A tryptophan, with a second tryptophan one helical turn away, is the most distinctive residue of this site on the antitoxin Xre/MbcA/ParS-like toxin-binding domain-containing protein of Pandoraea terrae. Each indole ring offers a broad nonpolar face and an NH that can donate a hydrogen bond.

The target sequence, possibly one domain of the protein, is: MGANNRALTTKQPERISGLSGLIRQVQTMIEHSGNPDKFNAAQWVDQWIETPNPALGGIRPSALMDTVAGQALVSSVLSKMLSGAYA

The starting binder is a 124-residue nanobody: QVQLQESGGGLVQAGGSLRLSCAASGRAFLLLNMGWFRQAPGKEREFVAAVDPDGGSTYYADSVKGRFTISRDNAKNTVFLQMNSLKPEDTAVYYCAGSLNLPLSSDPDSYDYWGKGTQVTVSS

Backbone model:
Amino acid sequence: MGANNRALTTKQPERISGLSGLIRQVQTMIEHSGNPDKFNAAQWVDQWIETPNPALGGIRPSALMDTVAGQALVSSVLSKMLSGAYA
Amino acid sequence: QVQLQESGGGLVQAGGSLRLSCAASGRAFLLLNMGWFRQAPGKEREFVAAVDPDGGSTYYADSVKGRFTISRDNAKNTVFLQMNSLKPEDTAVYYCAGSLNLPLSSDPDSYDYWGKGTQVTVSS
């Protein structure tokens, strides 16, 4: 995690790294579950982060992806969803 | 790899209620938009309702708004359709469907997985 306080507004590399982490979470789950041939984890994540999420009080995950703390929260929400447990 | 099986259909009088269930196999269910469609004899398949993977967003056909509720229980790999205030016009085979494409869609061509259907018959 490359978080620091002075770079929150310029965290394009951390946003890219956070997105890759989410994609890996989804890809790992599908690989363990018998992956559908046409599933695109990157496309799925890209759409999912733009959908208001009830576990985030109706905020879109994409709104939190510019900070390491936000990425950790989003990753936790996704992990709970993929385990079948809602936060 | 996802298999869908509907249950809960049957005969009910107008004004009554039914709850349909759709059991899914496979954990890819957790990634799916889930929907219900219906088809009456001699008609094209009609969108009923859809819910996103988190259960946070829903979308309903105008003909069922306020009467039907879609929900999902991701711990049980199950989707539900609660149907209240049923009318004879609701008589159809109801199909559960799943889509890997987000966001929610009423287009049946957006859905990749389909159940076998369950008959709902509403008598006057």

Numbering runs sequentially along each chain and follows no antibody scheme. All structures and effects on binding described here are predicted by computation, and none is measured at the bench. Each variant is compared with its parent, the best design so far. The starting design has no reliable placement on the target, so its contacts are unknown.

Variant 1 makes three conservative substitutions in the nanobody's binding loops: p.Leu31Met in CDR1, and p.Leu100Ile and p.Leu102Val in CDR3. It ranks worse than the parent. The side chains stay hydrophobic while changing shape, but the complex remains uncertain and offers no explanation.

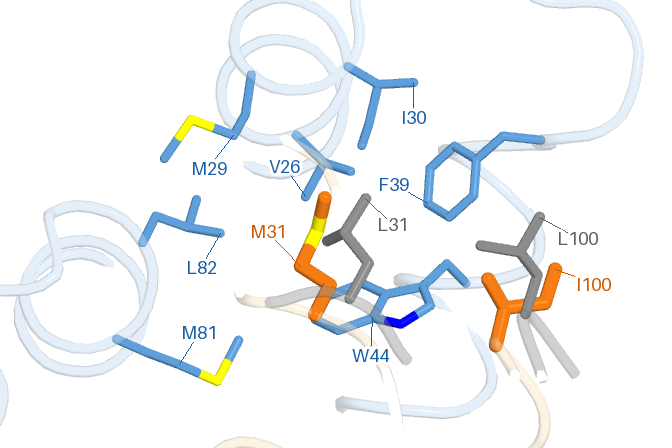
The p.Leu31Met and p.Leu100Ile substitutions, with old side chains in gray, new ones in orange, and target residues including Phe39 and Trp44 in blue. Dashes in these pictures mark polar contacts in a single prediction; a bond that most other predictions lack is treated as absent in the text.

Variant 2 shifts a negative charge along CDR3 and removes an aromatic ring, through p.Asp112Asn and p.Tyr113Asp. The pair is expected to hurt, and no dependable contacts emerge to show why.

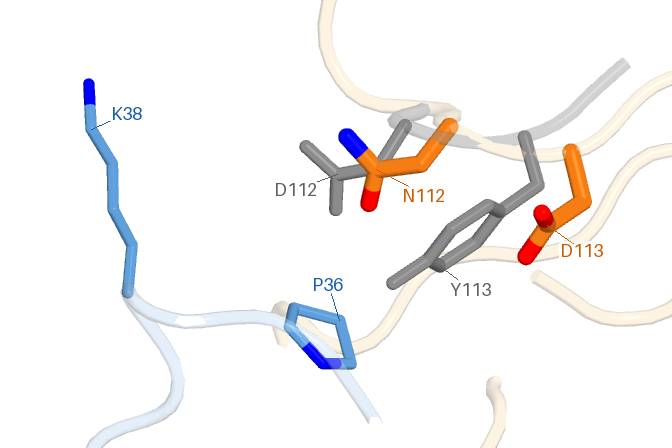
The p.Asp112Asn and p.Tyr113Asp substitutions with target Pro36 and Lys38.

Variant 3 combines p.Arg27Lys and p.Leu31Pro in CDR1 with p.Leu100Met. It is predicted to diminish binding. Proline removes a backbone NH and restricts the loop, which may matter, although the binder's position is still unresolved.

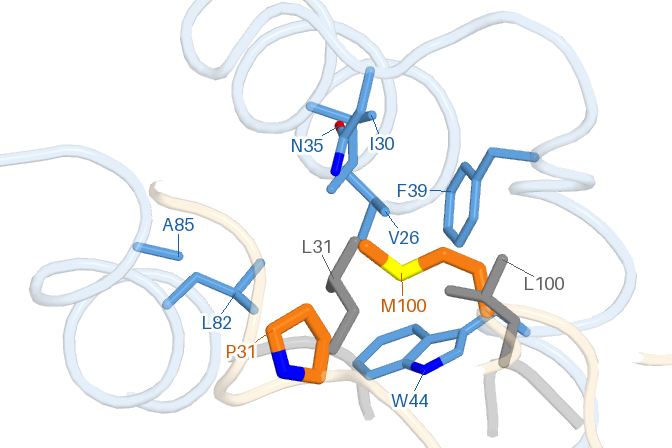
The p.Leu31Pro and p.Leu100Met substitutions with target Ile30, Phe39 and Trp44.

In variant 4, p.Arg27Thr removes a positive charge and p.Leu102Tyr adds a ring. This design also ranks worse, with a placement too doubtful to suggest a cause.

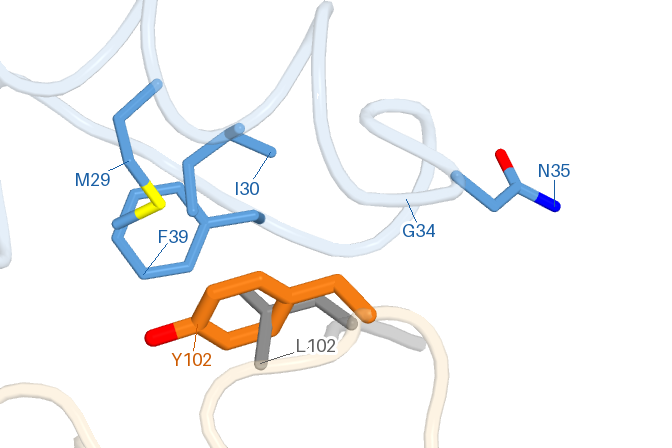
The p.Leu102Tyr substitution with target Met29, Ile30 and Phe39, the old binder overlaid on the new pose.

Variant 5 shortens a CDR1 side chain with p.Leu31Ala and removes a CDR2 charge with p.Asp54Ser. Together they are predicted to be damaging. Lost hydrophobic surface is one possible reason, but there are no trustworthy contacts to check it against.

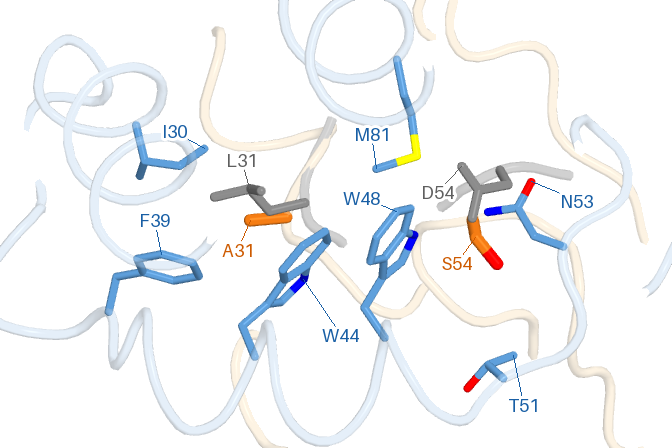
The p.Leu31Ala and p.Asp54Ser substitutions with target Trp44, Trp48 and Asn53.

Variant 6 repeats p.Leu31Ala and p.Asp54Ser and adds p.Asp112Glu. It ranks worse than the parent. Lengthening the acidic side chain neither rescues the pair nor settles the binder on the target.

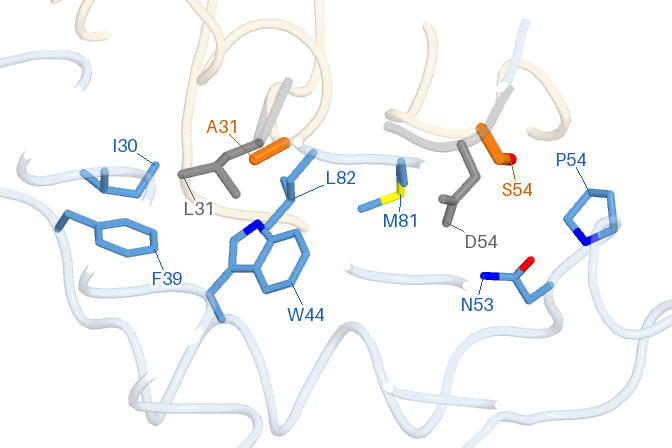
The p.Leu31Ala and p.Asp54Ser substitutions with target Phe39, Trp44 and Pro54.

Variant 7 replaces three largely nonpolar side chains with polar or charged ones: p.Leu31Glu, p.Leu100His and p.Tyr113Arg. The set is expected to hurt. Such groups are costly to bury, though without a credible complex this is only a guess. The starting design remains the parent.

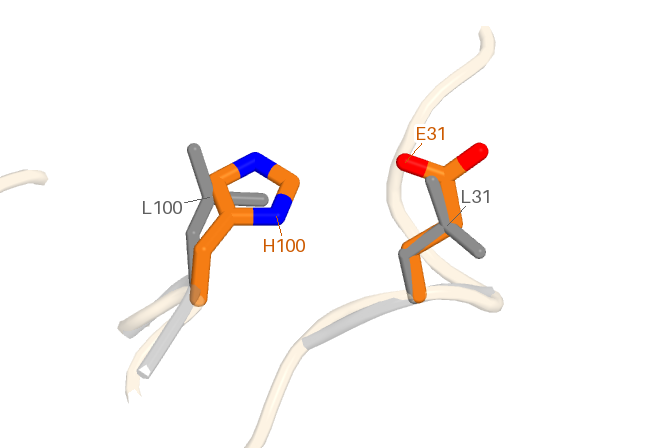
The p.Leu31Glu and p.Leu100His substitutions, with the old binder overlaid on the new pose and no target residue near enough to draw.

Variant 8 changes two CDR2 neighbours, p.Asp54Ser and p.Gly55Met, neither with known contacts in the parent. It ranks better, and both substitutions are carried forward. The binder now has a defined position, in which its Ser54 hydrogen-bonds to target Trp48 and its Met55 grazes target Pro54. A small neutral hydroxyl may be easier to bury beside an indole than a carboxylate is. If so, p.Leu31Ala may mask that benefit in variants 5 and 6, but Met55 could also be responsible for the gain.

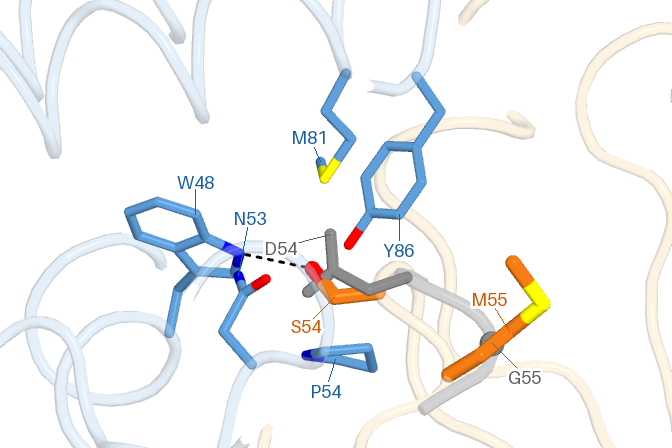
The p.Asp54Ser and p.Gly55Met substitutions with target Trp48, Asn53 and Pro54.

Variant 9 carries p.Leu30Val and p.Gly56Leu. In the parent, Leu30 of CDR1 rests against target Met29 and Leu82, while Gly56 of CDR2 brushes target Pro52 and Pro54. The variant ranks far worse. Its placement becomes uncertain again. Valine may be too short to reach the hydrophobic patch, or leucine may not fit a loop position that needs glycine's small size and flexibility.

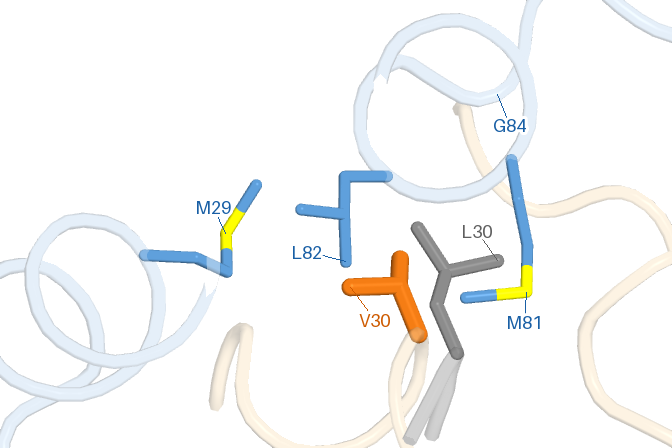
The p.Leu30Val substitution with target Met29, Met81 and Leu82.

Variant 10 introduces p.Ala28Leu and p.Asp112Ser. The parent's Ala28 lightly contacts target Ile30 and Ser33, and its Asp112 lies against target Lys38 in a salt bridge. The pair is predicted to be tolerated, ranking about level with the parent, and is not kept. Binder Leu28 makes the same faint contacts as alanine, and Ser112 has no lasting partner. Elsewhere, binder Ser54 gains a hydrogen bond to target Asn53, while binder Pro53 loses its packing against target Trp44. The salt bridge may be worth little, as is common for exposed ion pairs, or the other changes may offset its loss.

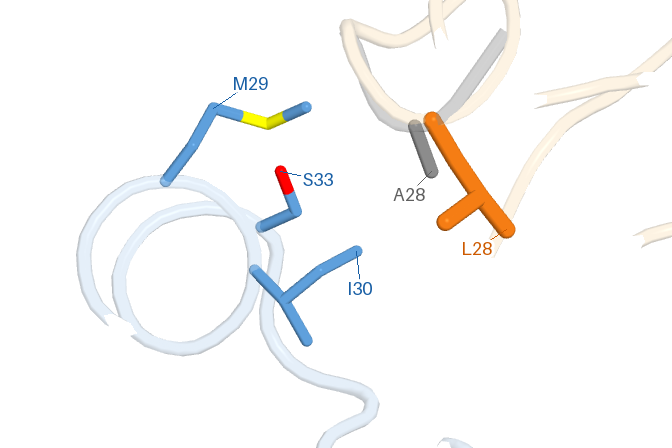
The p.Ala28Leu substitution with target Met29, Ile30 and Ser33.

Variant 11 makes p.Asp52Tyr and p.Tyr113Leu, at residues that only just reach target Thr51 and Pro36, respectively. It is predicted to diminish binding sharply, and the binder can no longer be placed reliably. Those slight contacts do not explain so large a drop. A tyrosine might crowd CDR2, or either original residue might support its own loop.

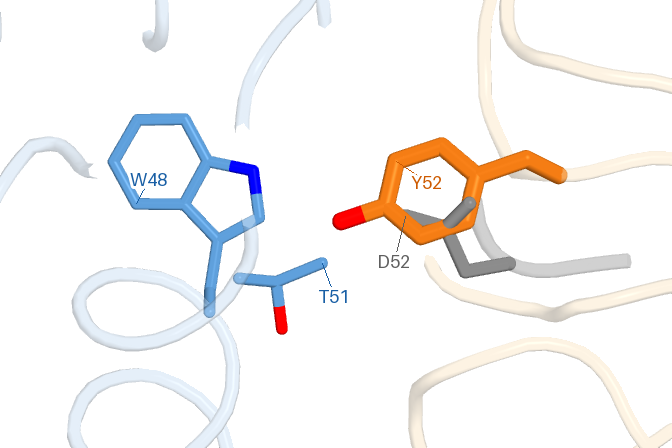
The p.Asp52Tyr substitution with target Trp48 and Thr51.

Variant 12 pairs p.Leu30Ile with p.Leu100Phe. Binder Leu30 sits against target Met29 and Leu82, and binder Leu100 against target Pro36 and Phe39. The pair is predicted to boost binding, and this variant becomes the parent. The new Ile30 meets target Met81, Leu82 and Ala85, while Phe100 keeps the leucine's partners. Hydrogen bonds appear from binder Ser54 to target Asn53, and from binder Asn101 and the Leu102 backbone to target Gln47. In exchange, binder Arg27 loses its bond to the backbone of target Leu82, and binder Pro53 its packing against target Trp44. An aromatic ring plausibly suits a surface of proline and phenylalanine, but the whole interface adjusts, and neither substitution can take the credit alone.

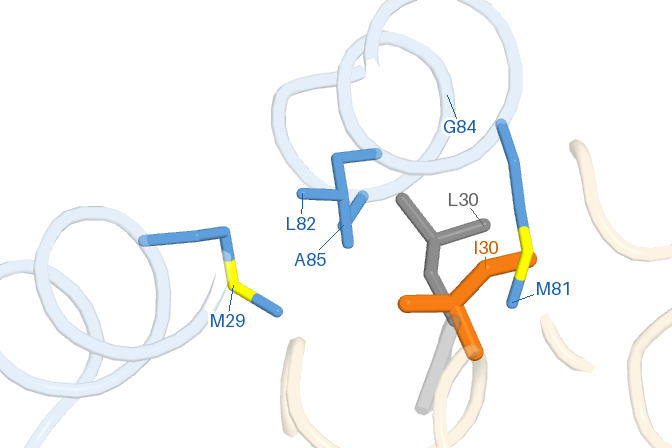
The p.Leu30Ile substitution with target Met81, Leu82 and Ala85.

Variant 13 contains p.Leu31Ala and p.Gly56Asp. The parent's Leu31 nestles among target Val26, Met29, Ile30, Phe39 and Trp44, with its backbone hydrogen-bonded to that tryptophan. Its Gly56 skims target Pro52 and Pro54. These substitutions are predicted to be severely damaging, and no dependable complex remains. Alanine probably leaves the hydrophobic cluster unfilled, while aspartate may put an unwelcome charge beside the prolines or strain the loop.

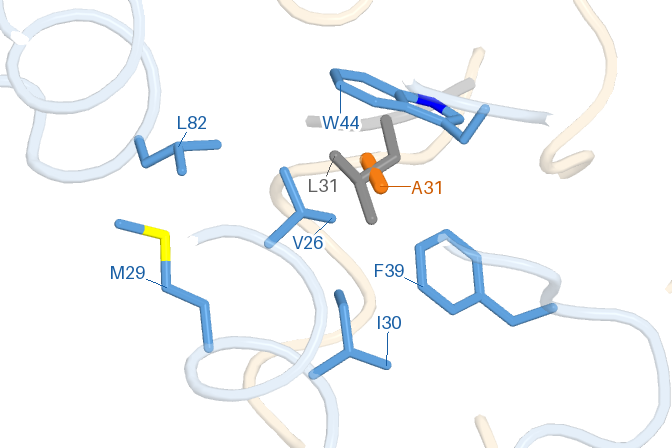
The p.Leu31Ala substitution with target Val26, Met29, Ile30, Phe39 and Trp44.

Variant 14 adds hydrophobic surface through p.Arg27Ile, p.Ala28Ile and p.Gly56Phe. In the parent, Arg27 lies along target Ser33 and Ala85, Ala28 grazes target Ile30 and Pro36, and Gly56 brushes target Pro52 and Pro54. The variant ranks far worse. Each new side chain finds a partner: Ile27 meets target Pro36, Ile28 meets target Ile30 and Pro36, and Phe56 meets target Pro54. However, binder Leu31 parts from target Met29, and binder Ser54 loses its hydrogen bonds to target Trp48 and Asn53. The new packing seems to displace more valuable interactions.

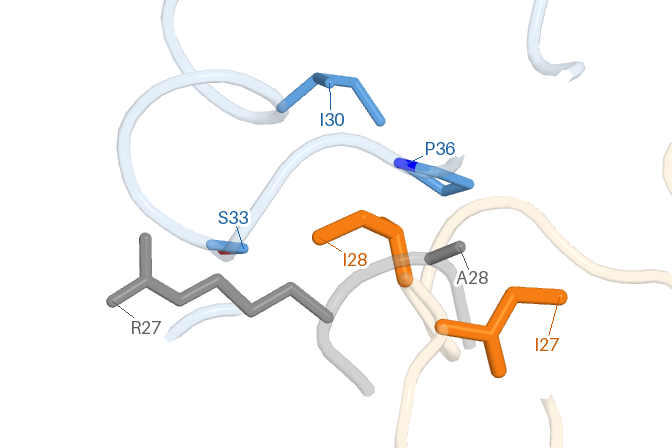
The p.Arg27Ile and p.Ala28Ile substitutions with target Ile30, Ser33 and Pro36, the old binder overlaid on the new pose.

Variant 15 makes p.Gly26Arg, p.Leu32Met and p.Asn33Thr, all at CDR1 positions with no persistent target contact. The set is expected to help, and all three pass into the new parent. Binder Arg26 makes only glancing contact with target Ser33, and the other two still have no steady partner. Contacts therefore do not explain the gain, which might come from the shape or rigidity of CDR1.

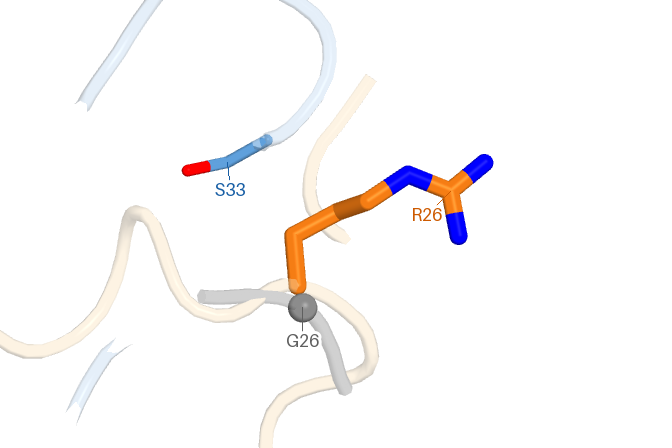
The p.Gly26Arg substitution with target Ser33.

Variant 16 combines p.Arg27Lys and p.Leu31Gly. The parent's Arg27 hydrogen-bonds to the backbone of target Gly84 and Ala85 and leans on the latter. Its Leu31 fits against target Met29, Phe39 and Trp44, with a backbone bond to Trp44. The variant ranks worse and is dropped. Binder Lys27 only brushes target Met29 and Gly84, and binder Gly31 keeps just the backbone bond. Binder Ile30 also loses its packing against target Met29. New hydrogen bonds from binder Arg26 and Tyr113 to the backbone of target Gly34 and Asp37, respectively, apparently cannot make up for the missing leucine side chain, arginine's broad array of donors, or both.

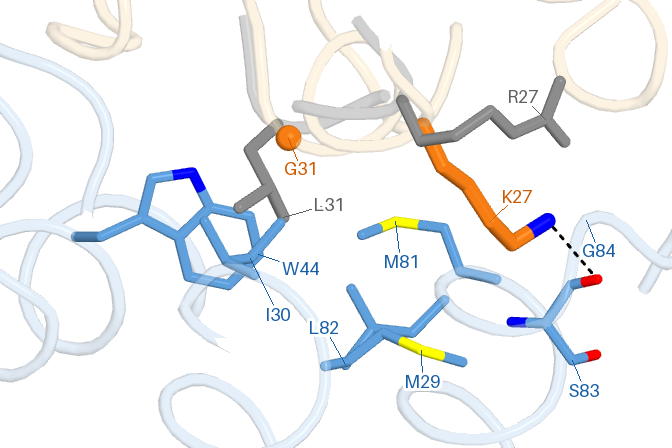
The p.Arg27Lys and p.Leu31Gly substitutions with target Met29, Trp44 and Gly84.

The best design overall is variant 15, which carries p.Gly26Arg, p.Leu30Ile, p.Leu32Met, p.Asn33Thr, p.Asp54Ser, p.Gly55Met and p.Leu100Phe. It ranks far better than the start, although its interface is predicted with only moderate confidence.

Its sequence is: QVQLQESGGGLVQAGGSLRLSCAASRRAFILMTMGWFRQAPGKEREFVAAVDPSMGSTYYADSVKGRFTISRDNAKNTVFLQMNSLKPEDTAVYYCAGSFNLPLSSDPDSYDYWGKGTQVTVSS

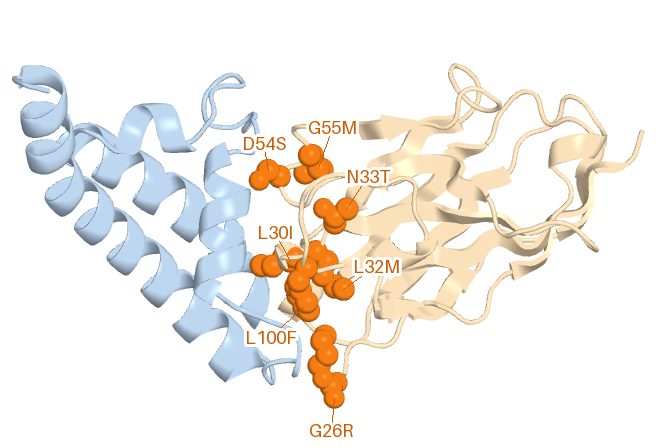
The whole final complex, with the target in pale blue, the binder in pale orange, and side chains that differ from the start as orange spheres.

Against this target, the predictions favor hydrophobic packing bordered by hydrogen bonds. In CDR1 they favor leucine at binder position 31, against target Met29, Phe39 and Trp44, and an aliphatic side chain of isoleucine's size at 30, against target Met29, Leu82 and Ala85. Arginine at 27 reaches the target backbone at Gly84 and Ala85, and alanine at 28 suffices to meet target Pro36. In CDR2 they favor a small hydroxyl at 54 for target Trp48 and Asn53, beside binder Asp52 and Pro53, which rest on target Thr51 and Met81. In CDR3, an aromatic ring at 100 covers target Pro36 and Phe39, asparagine at 101 bonds to target Gln47, and leucine at 102 lies across target Trp44, Gln47 and Trp48.

The predictions argue against replacing binder Leu31, Arg27 or Leu102, and against giving Gly56 a side chain, since every variant that does so ranks worse, and far worse for Gly56. They also disfavor added bulk that costs binder Ser54 its hydrogen bonds. Because no substitution is tested alone, each of these preferences is an inference from combinations.